# Shaping a nanobody against a phage DUF7574 protein

We start with a 126-residue nanobody, the binder, set against a DUF7574 domain-containing protein from unclassified Caudoviricetes. Every structure we discuss, and every gain, loss or tie, comes from computation rather than measurement.

The target, possibly a single domain of that protein: MALVTKFNYETMTNEAVPGTEDFIAVHDFYGGGYDWSSFHAYYSPSARRFFWYTDSGCSCYGPMESVDSIGDFEVGSREDLIRAWNAWAVVTRDYDVTLDEKISGALEIRRFKEAA

The starting design: QVQLVESGGGLVQAGDSLRLSCAASGRIPSGAAMAWFRQAPGKEREFVAAIRWRGDDTYYADSVRGRFTISKDNAKNTVNLRMNSLKSEDTAIYYCAAMQYFHPSKYQIPGAYDYWGQGTQVTVSS

Folding the sequences together gives this model.
């Protein structure tokens, strides 16, 4: 079961995004309502690196529709990911990401166990 | 990874009510949607109802609107379908499904759902 998928309207199904088949979830945040913002973070056991993608939109589409391959992701260490999450949360509207949610997200990333 | 397990199906008479439950194990993303689909013998799987995991938005197929109610409990990771005024046409296997990221144009499409339960049979006799 792939965690990162893109809907293929020719087959009417979700398909795995190439290169992301071994991703495991580290942190996944979605905020807002009609206008939304999202942060998606994963770990690749084969690459031994963290990958993340940020998105935003309106009610006309969903998160990650523009992701075509692993190359569309930011990549780095756990500390790079924590820095990215904190920076993203600061620039995102306060009612989309609360202070408690910012702190909780950073803790979730720090507590993630790479052994898997 | 989310695993979905349905319960509550059975044999009932037309006009009766029935409540289905779906227990999710694993982490459901906040931007997800949970849904019920059903499949009658010889037919394709069809959309019944959906609910967004964040907020209160619900969606219903026209054939069940006003009779069925989808609800959730985020703390217990459960989704429920209360089915009132059941008809013989409601006879089907009912599946719980999850869409990792809600899509307003795709929530009725089975292929847009990433996780599926094994289904629970509902049989409505006249």

Numbering is sequential along each chain, with no antibody scheme. The binder's CDR3 covers the most ground, spanning the target's N-terminal stretch from M1 to N14, its H40 and Y42, and its loop from C60 to E65. CDR1 and CDR2 meet the target around D28 and Y30, and binder R27 forms a salt bridge with target E108.

Mutations are always in the binder. We compare each mutant with its parent, the best design up to that point, and keep the parent unless the mutant beats it.

## 1. Y101D+D114R

The Y101D+D114R mutant is predicted to bind far worse. In the parent's CDR3, Y101 hydrogen-bonds to target H40 and Y42 and lies against P63 and M64, while D114 hydrogen-bonds to target N14. The mutant has no reliable pose, but a short, charged aspartate seems a poor substitute for that ring.

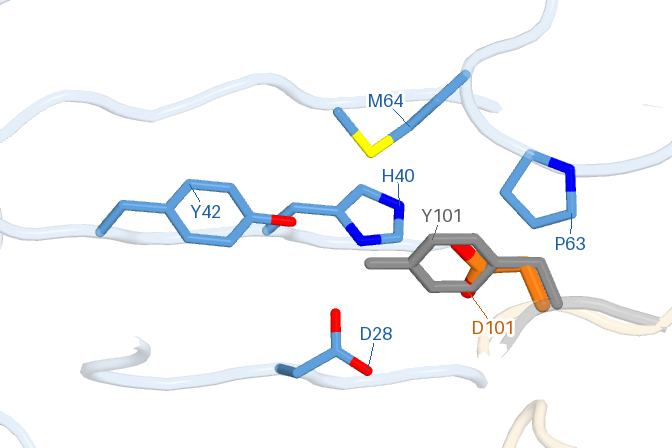
Y101D overlaid on the parent's pose near target H40, Y42, P63 and M64, with the old side chain gray, the new one orange and target residues blue. Only one of the repeated predictions is pictured each time, with dashes for its possible hydrogen bonds; the description keeps to bonds found in a majority of the models.

## 2. A112T+D114Y

The computed outcome of A112T+D114Y is a large loss. CDR3's A112 sits against target F7, and both its backbone and D114 hydrogen-bond to target N14. Larger side chains may crowd this spot, though with no dependable pose we can only guess.

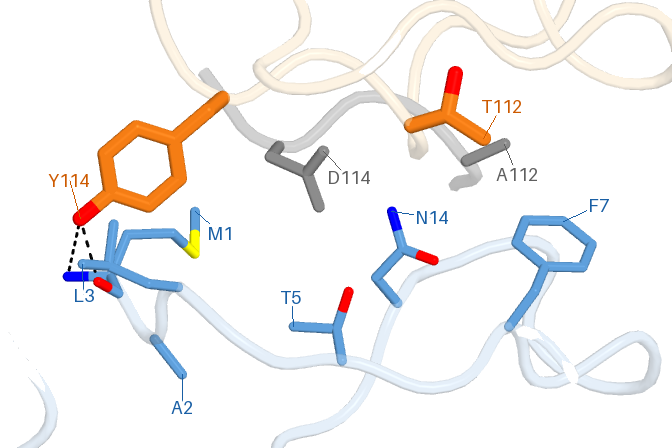
A112T+D114Y beside target L3, T5, F7 and N14.

## 3. I109L+A112G

Judged against the parent, I109L+A112G has a looser predicted hold. Both CDR3 residues originally touch target F7, and I109 also reaches M12. The mutant's placement is uncertain, but moving a branch and deleting a methyl group could spoil a close nonpolar fit.

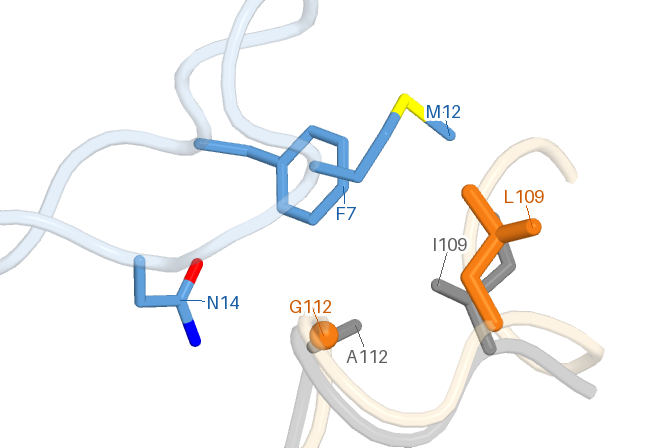
I109L+A112G with target F7, M12 and N14.

## 4. Q100I+P104R

The predicted effect of Q100I+P104R is weaker binding. In CDR3, Q100 gives up its hydrogen bond to the backbone of target L3, and isoleucine only grazes A2 and L3. P104 rests against target C60 and Y61, whereas arginine just brushes S59. A new contact between binder K106 and target Y9 apparently cannot compensate.

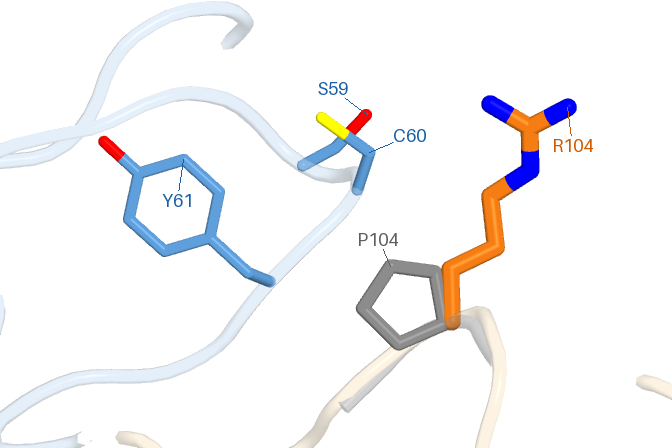
P104R next to target S59, C60 and Y61.

## 5. R54D+G111N

Bottom line on R54D+G111N: much poorer predicted binding. CDR2's R54 lies along target Y30 and G31, hydrogen-bonding to the Y30 backbone, and CDR3's G111 pairs backbone to backbone with target N14. No convincing pose emerges. Either reversing the charge or giving glycine a side chain could be responsible.

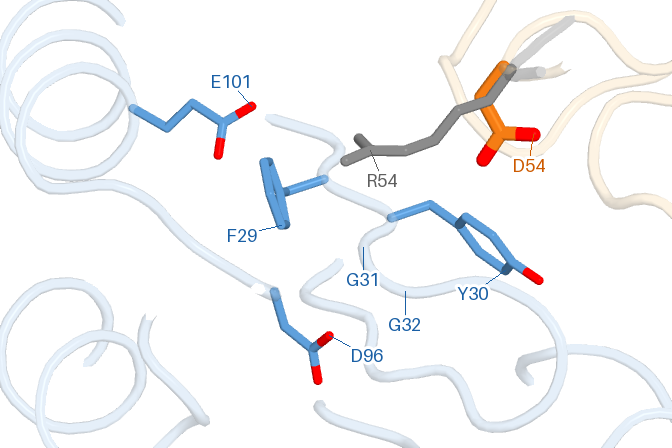
R54D overlaid on the parent's pose near target Y30, G31, G32 and E101.

## 6. Q100L+K106A

The Q100L+K106A mutant is predicted to bind worse. Leucine cannot make glutamine's side-chain hydrogen bond to target L3, and alanine removes most of the CDR3 lysine that touches target F7 and pairs with E65. The pose is uncertain, and we cannot divide the blame.

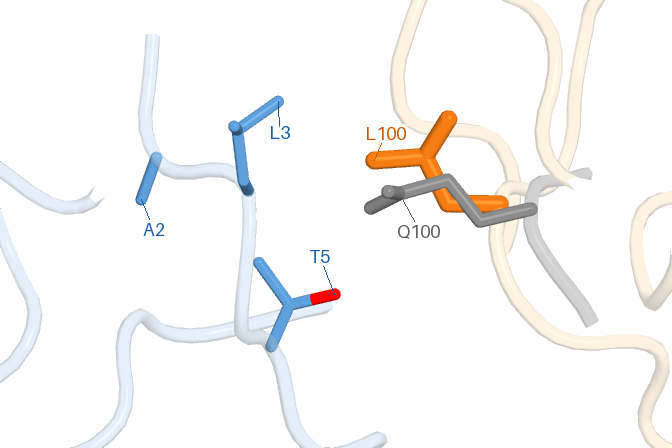
Q100L beside target A2, L3 and T5.

## 7. P29F+R54H

The modelled outcome of P29F+R54H is an improvement. In CDR1, phenylalanine keeps proline's contact with target D28 and extends to A25, plausibly burying more surface. H54 stays against target Y30 but moves its hydrogen bond to the G32 backbone. Binder Y101 also settles against target D28. This mutant becomes the parent.

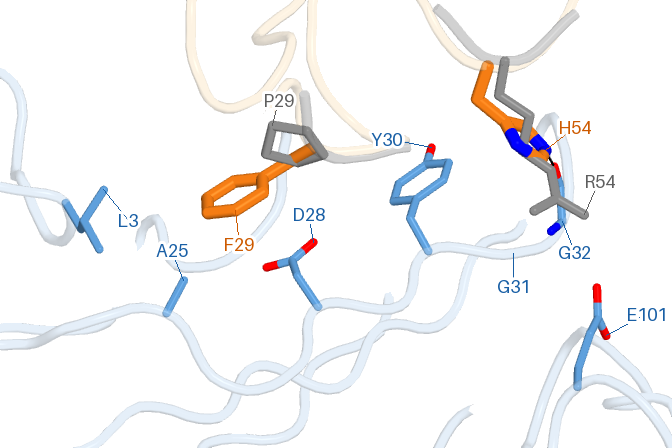
P29F+R54H among target A25, D28, Y30 and G32.

## 8. H54R+K106V

Compared with the new parent, H54R+K106V is predicted to hold neither more firmly nor more loosely. Arginine regains its earlier contacts and adds a salt bridge to target E101. V106 forfeits the bridge to target E65 but touches both F7 and Y9, while binder S105 hydrogen-bonds to that tyrosine. Gains and losses may cancel, and the parent stays.

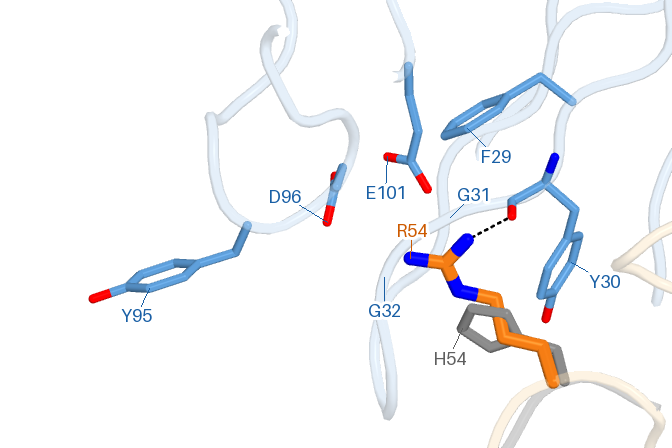
H54R near target Y30, G31, G32 and E101.

## 9. G111S+Y115I

G111S+Y115I is expected to weaken binding. At the end of CDR3, isoleucine preserves tyrosine's contact with target M1. Serine, however, replaces the backbone pairing to target N14 with a hydrogen bond to the M12 backbone, and binder K106 loses its bridge to target E65. This suggests a shifted loop.

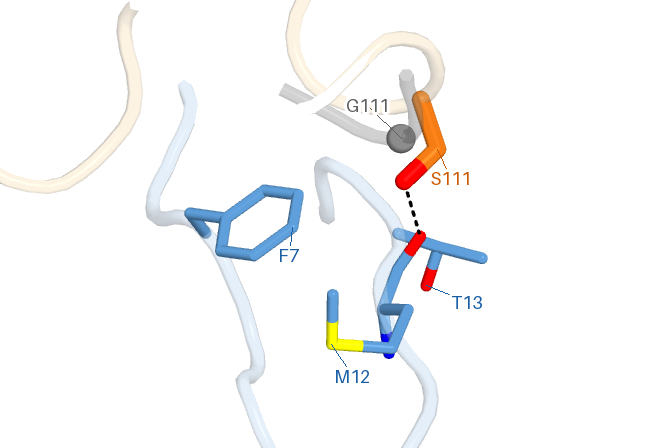
G111S beside target F7, M12 and T13.

## 10. Q100L+H103R+S105R

Our verdict on Q100L+H103R+S105R: improved predicted binding. Within CDR3, L100 keeps a nonpolar contact with target L3. R103 trades histidine's hydrogen bond to target E65 for one to the P63 backbone, and R105 merely skims target C60. Binder K106 gains a hydrogen bond and packing with target Y9, although binder S30 and Y101 lose their bonds to target Y30 and H40, respectively.

Extra positive charge may suit this acidic target, but no single mutation can claim the gain. All three carry forward.

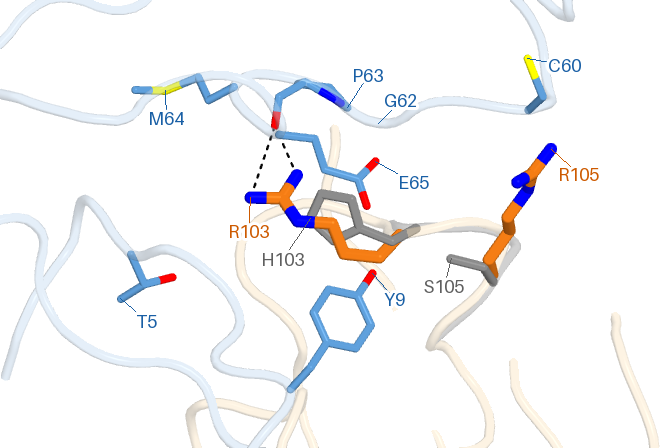
H103R+S105R with target Y9, C60, P63 and E65.

## 11. R52M+P104M

The R52M+P104M mutant is expected to bind far worse. In CDR2, methionine cannot reproduce R52's hydrogen bond to target Y30 and hardly reaches it. M104 keeps target S59 but lets go of C60 and Y61. Proline's compact ring may both fit there and brace the binder's loop.

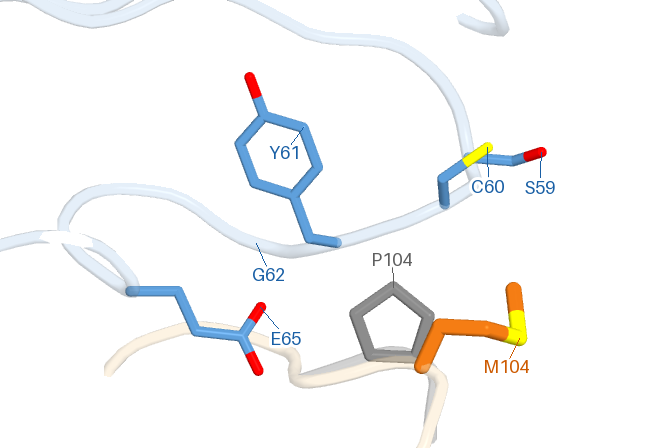
P104M against target S59, C60 and Y61.

## 12. F29Y+Y101S+R103M

The predicted outcome of F29Y+Y101S+R103M is a heavy loss. Y29 adds a contact with target L3, while M103 drops the hydrogen bond to target P63. S101 picks up a bond to that backbone but abandons tyrosine's bonds to target D28 and Y42 and its packing with H40, P63 and M64. That vacated space is a plausible cause.

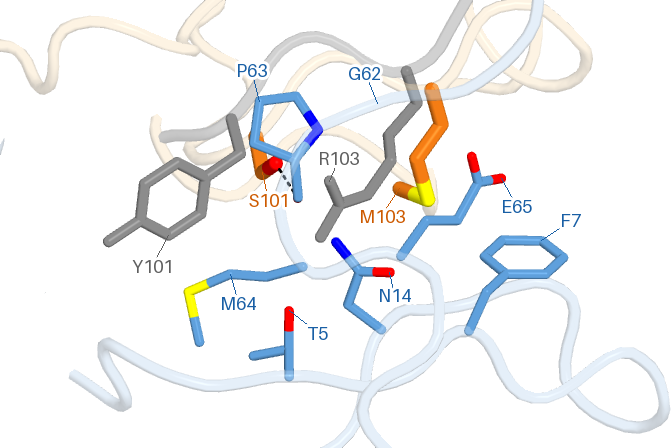
Y101S+R103M near target P63, M64 and E65.

## 13. R52F+Y101V

Next to the parent, R52F+Y101V has a looser modelled grip. F52 leans on target Y30 without hydrogen-bonding to it, and V101 retains only target P63. Binder R27 and S30 make new polar contacts with target D28, yet these apparently fail to cover the losses.

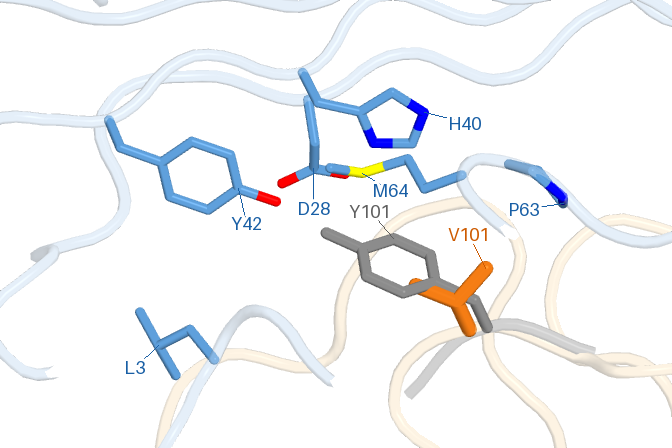
Y101V among target D28, H40, Y42, P63 and M64.

## 14. F29Y+G111S

With F29Y+G111S, predicted binding gets much weaker. Y29 touches target A25 and D28 just as phenylalanine does, while S111 again swaps target N14 for M12. The repeat suggests that glycine helps the backbones pair, though tyrosine's added hydroxyl could carry a cost of its own.

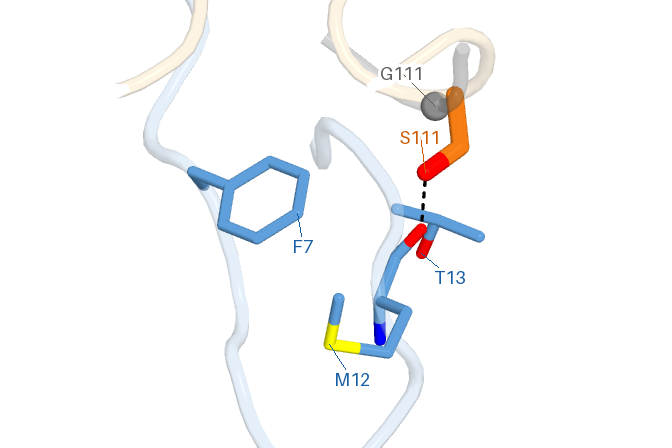
G111S alongside target F7, M12 and T13.

## 15. Y101I+A112L

In short, Y101I+A112L gives far poorer predicted binding. Isoleucine lacks tyrosine's reach and its hydroxyl for target Y42, while leucine brings bulk where alanine meets target F7 and N14. Without a trustworthy pose, both explanations remain tentative.

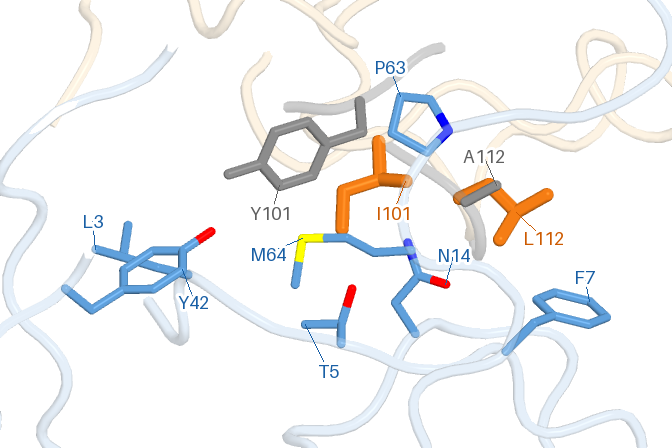
Y101I+A112L with target F7, N14, Y42, P63 and M64.

## 16. S30T+G31D+Y115L

The S30T+G31D+Y115L mutant is predicted to bind far worse. The parent's S30 and G31, in CDR1, only graze the target around Y30, and Y115 rests on target M1. The mutant finds no settled pose, and those modest contacts do not explain so large a drop.

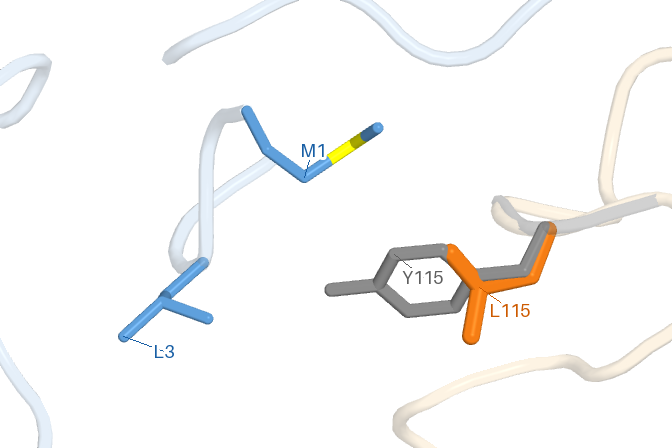
Y115L overlaid on the parent's pose by target M1 and L3.

## 17. Y101N+K106R

The computed result of Y101N+K106R is a major loss. R106 preserves most of lysine's contacts, including the salt bridge to target E65. N101 keeps only target P63, losing D28, H40, Y42 and M64. Suspicion falls on the missing ring, whose span a small polar group seems unable to match.

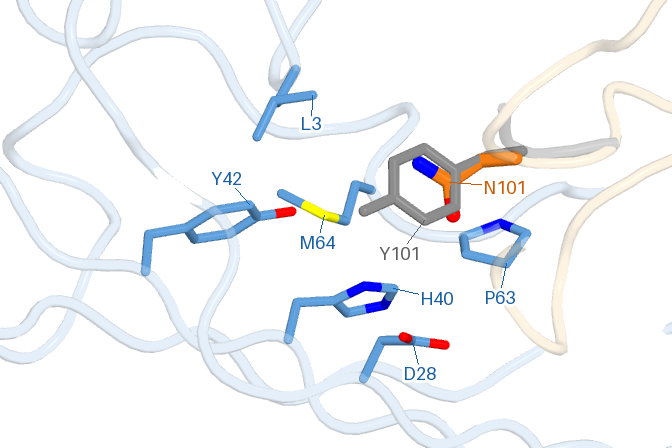
Y101N amid target D28, H40, Y42, P63 and M64.

## 18. M99A+K106V

Judged against the parent, M99A+K106V has a firmer predicted hold. Neither methionine nor alanine at CDR3 position 99 steadily touches the target, so any effect is presumably indirect. V106 gives up lysine's polar bonds but stays against target F7 and Y9, suggesting that nonpolar contact suffices here. Binder R27 gains a salt bridge to target D28, and binder S30 engages target D28 and Y30. We keep both mutations.

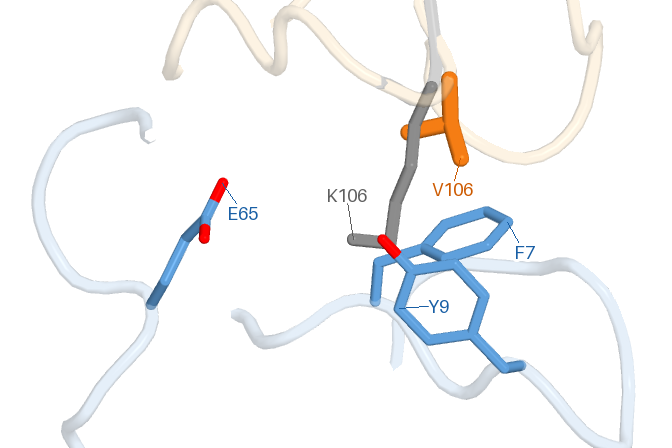
K106V with target F7, Y9 and E65.

## What this target wants

That last mutant is the best overall, with a confidently modelled interface and predicted binding far better than the start. It carries P29F+R54H+M99A+Q100L+H103R+S105R+K106V.

The final design: QVQLVESGGGLVQAGDSLRLSCAASGRIFSGAAMAWFRQAPGKEREFVAAIRWHGDDTYYADSVRGRFTISKDNAKNTVNLRMNSLKSEDTAIYYCAAALYFRPRVYQIPGAYDYWGQGTQVTVSS

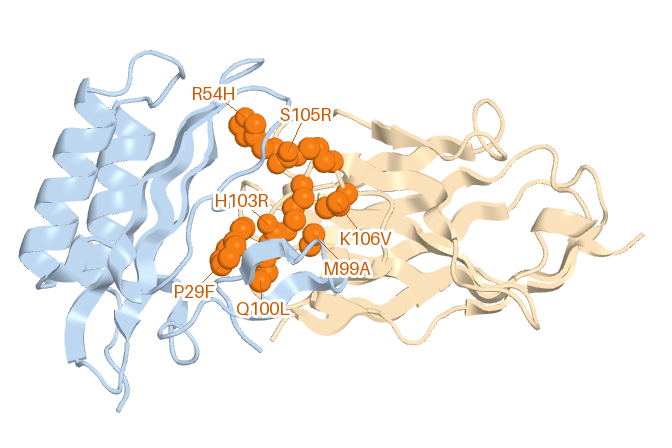
The whole final complex, with the target pale blue, the binder pale orange and side chains that differ from the start as orange spheres.

The predictions favor a CDR3 built around tyrosine at 101, which spans target H40, P63 and M64 and hydrogen-bonds to Y42. They also favor compact nonpolar side chains: binder L100 against target L3, P104 against target C60 to G62, and V106, I109 and A112 around target F7. Binder G111, A112 and D114 secure target N14 through hydrogen bonds, and Y115 covers target M1.

Positive charge appears welcome near the target's acids. In the final model, binder R27 pairs with target D28 and E108, and R105 takes over the bridge to target E65, while R103 hydrogen-bonds to target T5 and N14. In CDR1 and CDR2, the favored choices are phenylalanine at 29, beside target A25, and hydrogen-bond donors at 52 and 54, facing target Y30.

The predictions argue against shrinking binder Y101, adding a side chain at G111, resizing A112, or replacing R52, P104 or D114. Because mutations always came in combination, these preferences are inferences, best supported at position 101, where every mutant lacking the tyrosine is predicted to bind worse.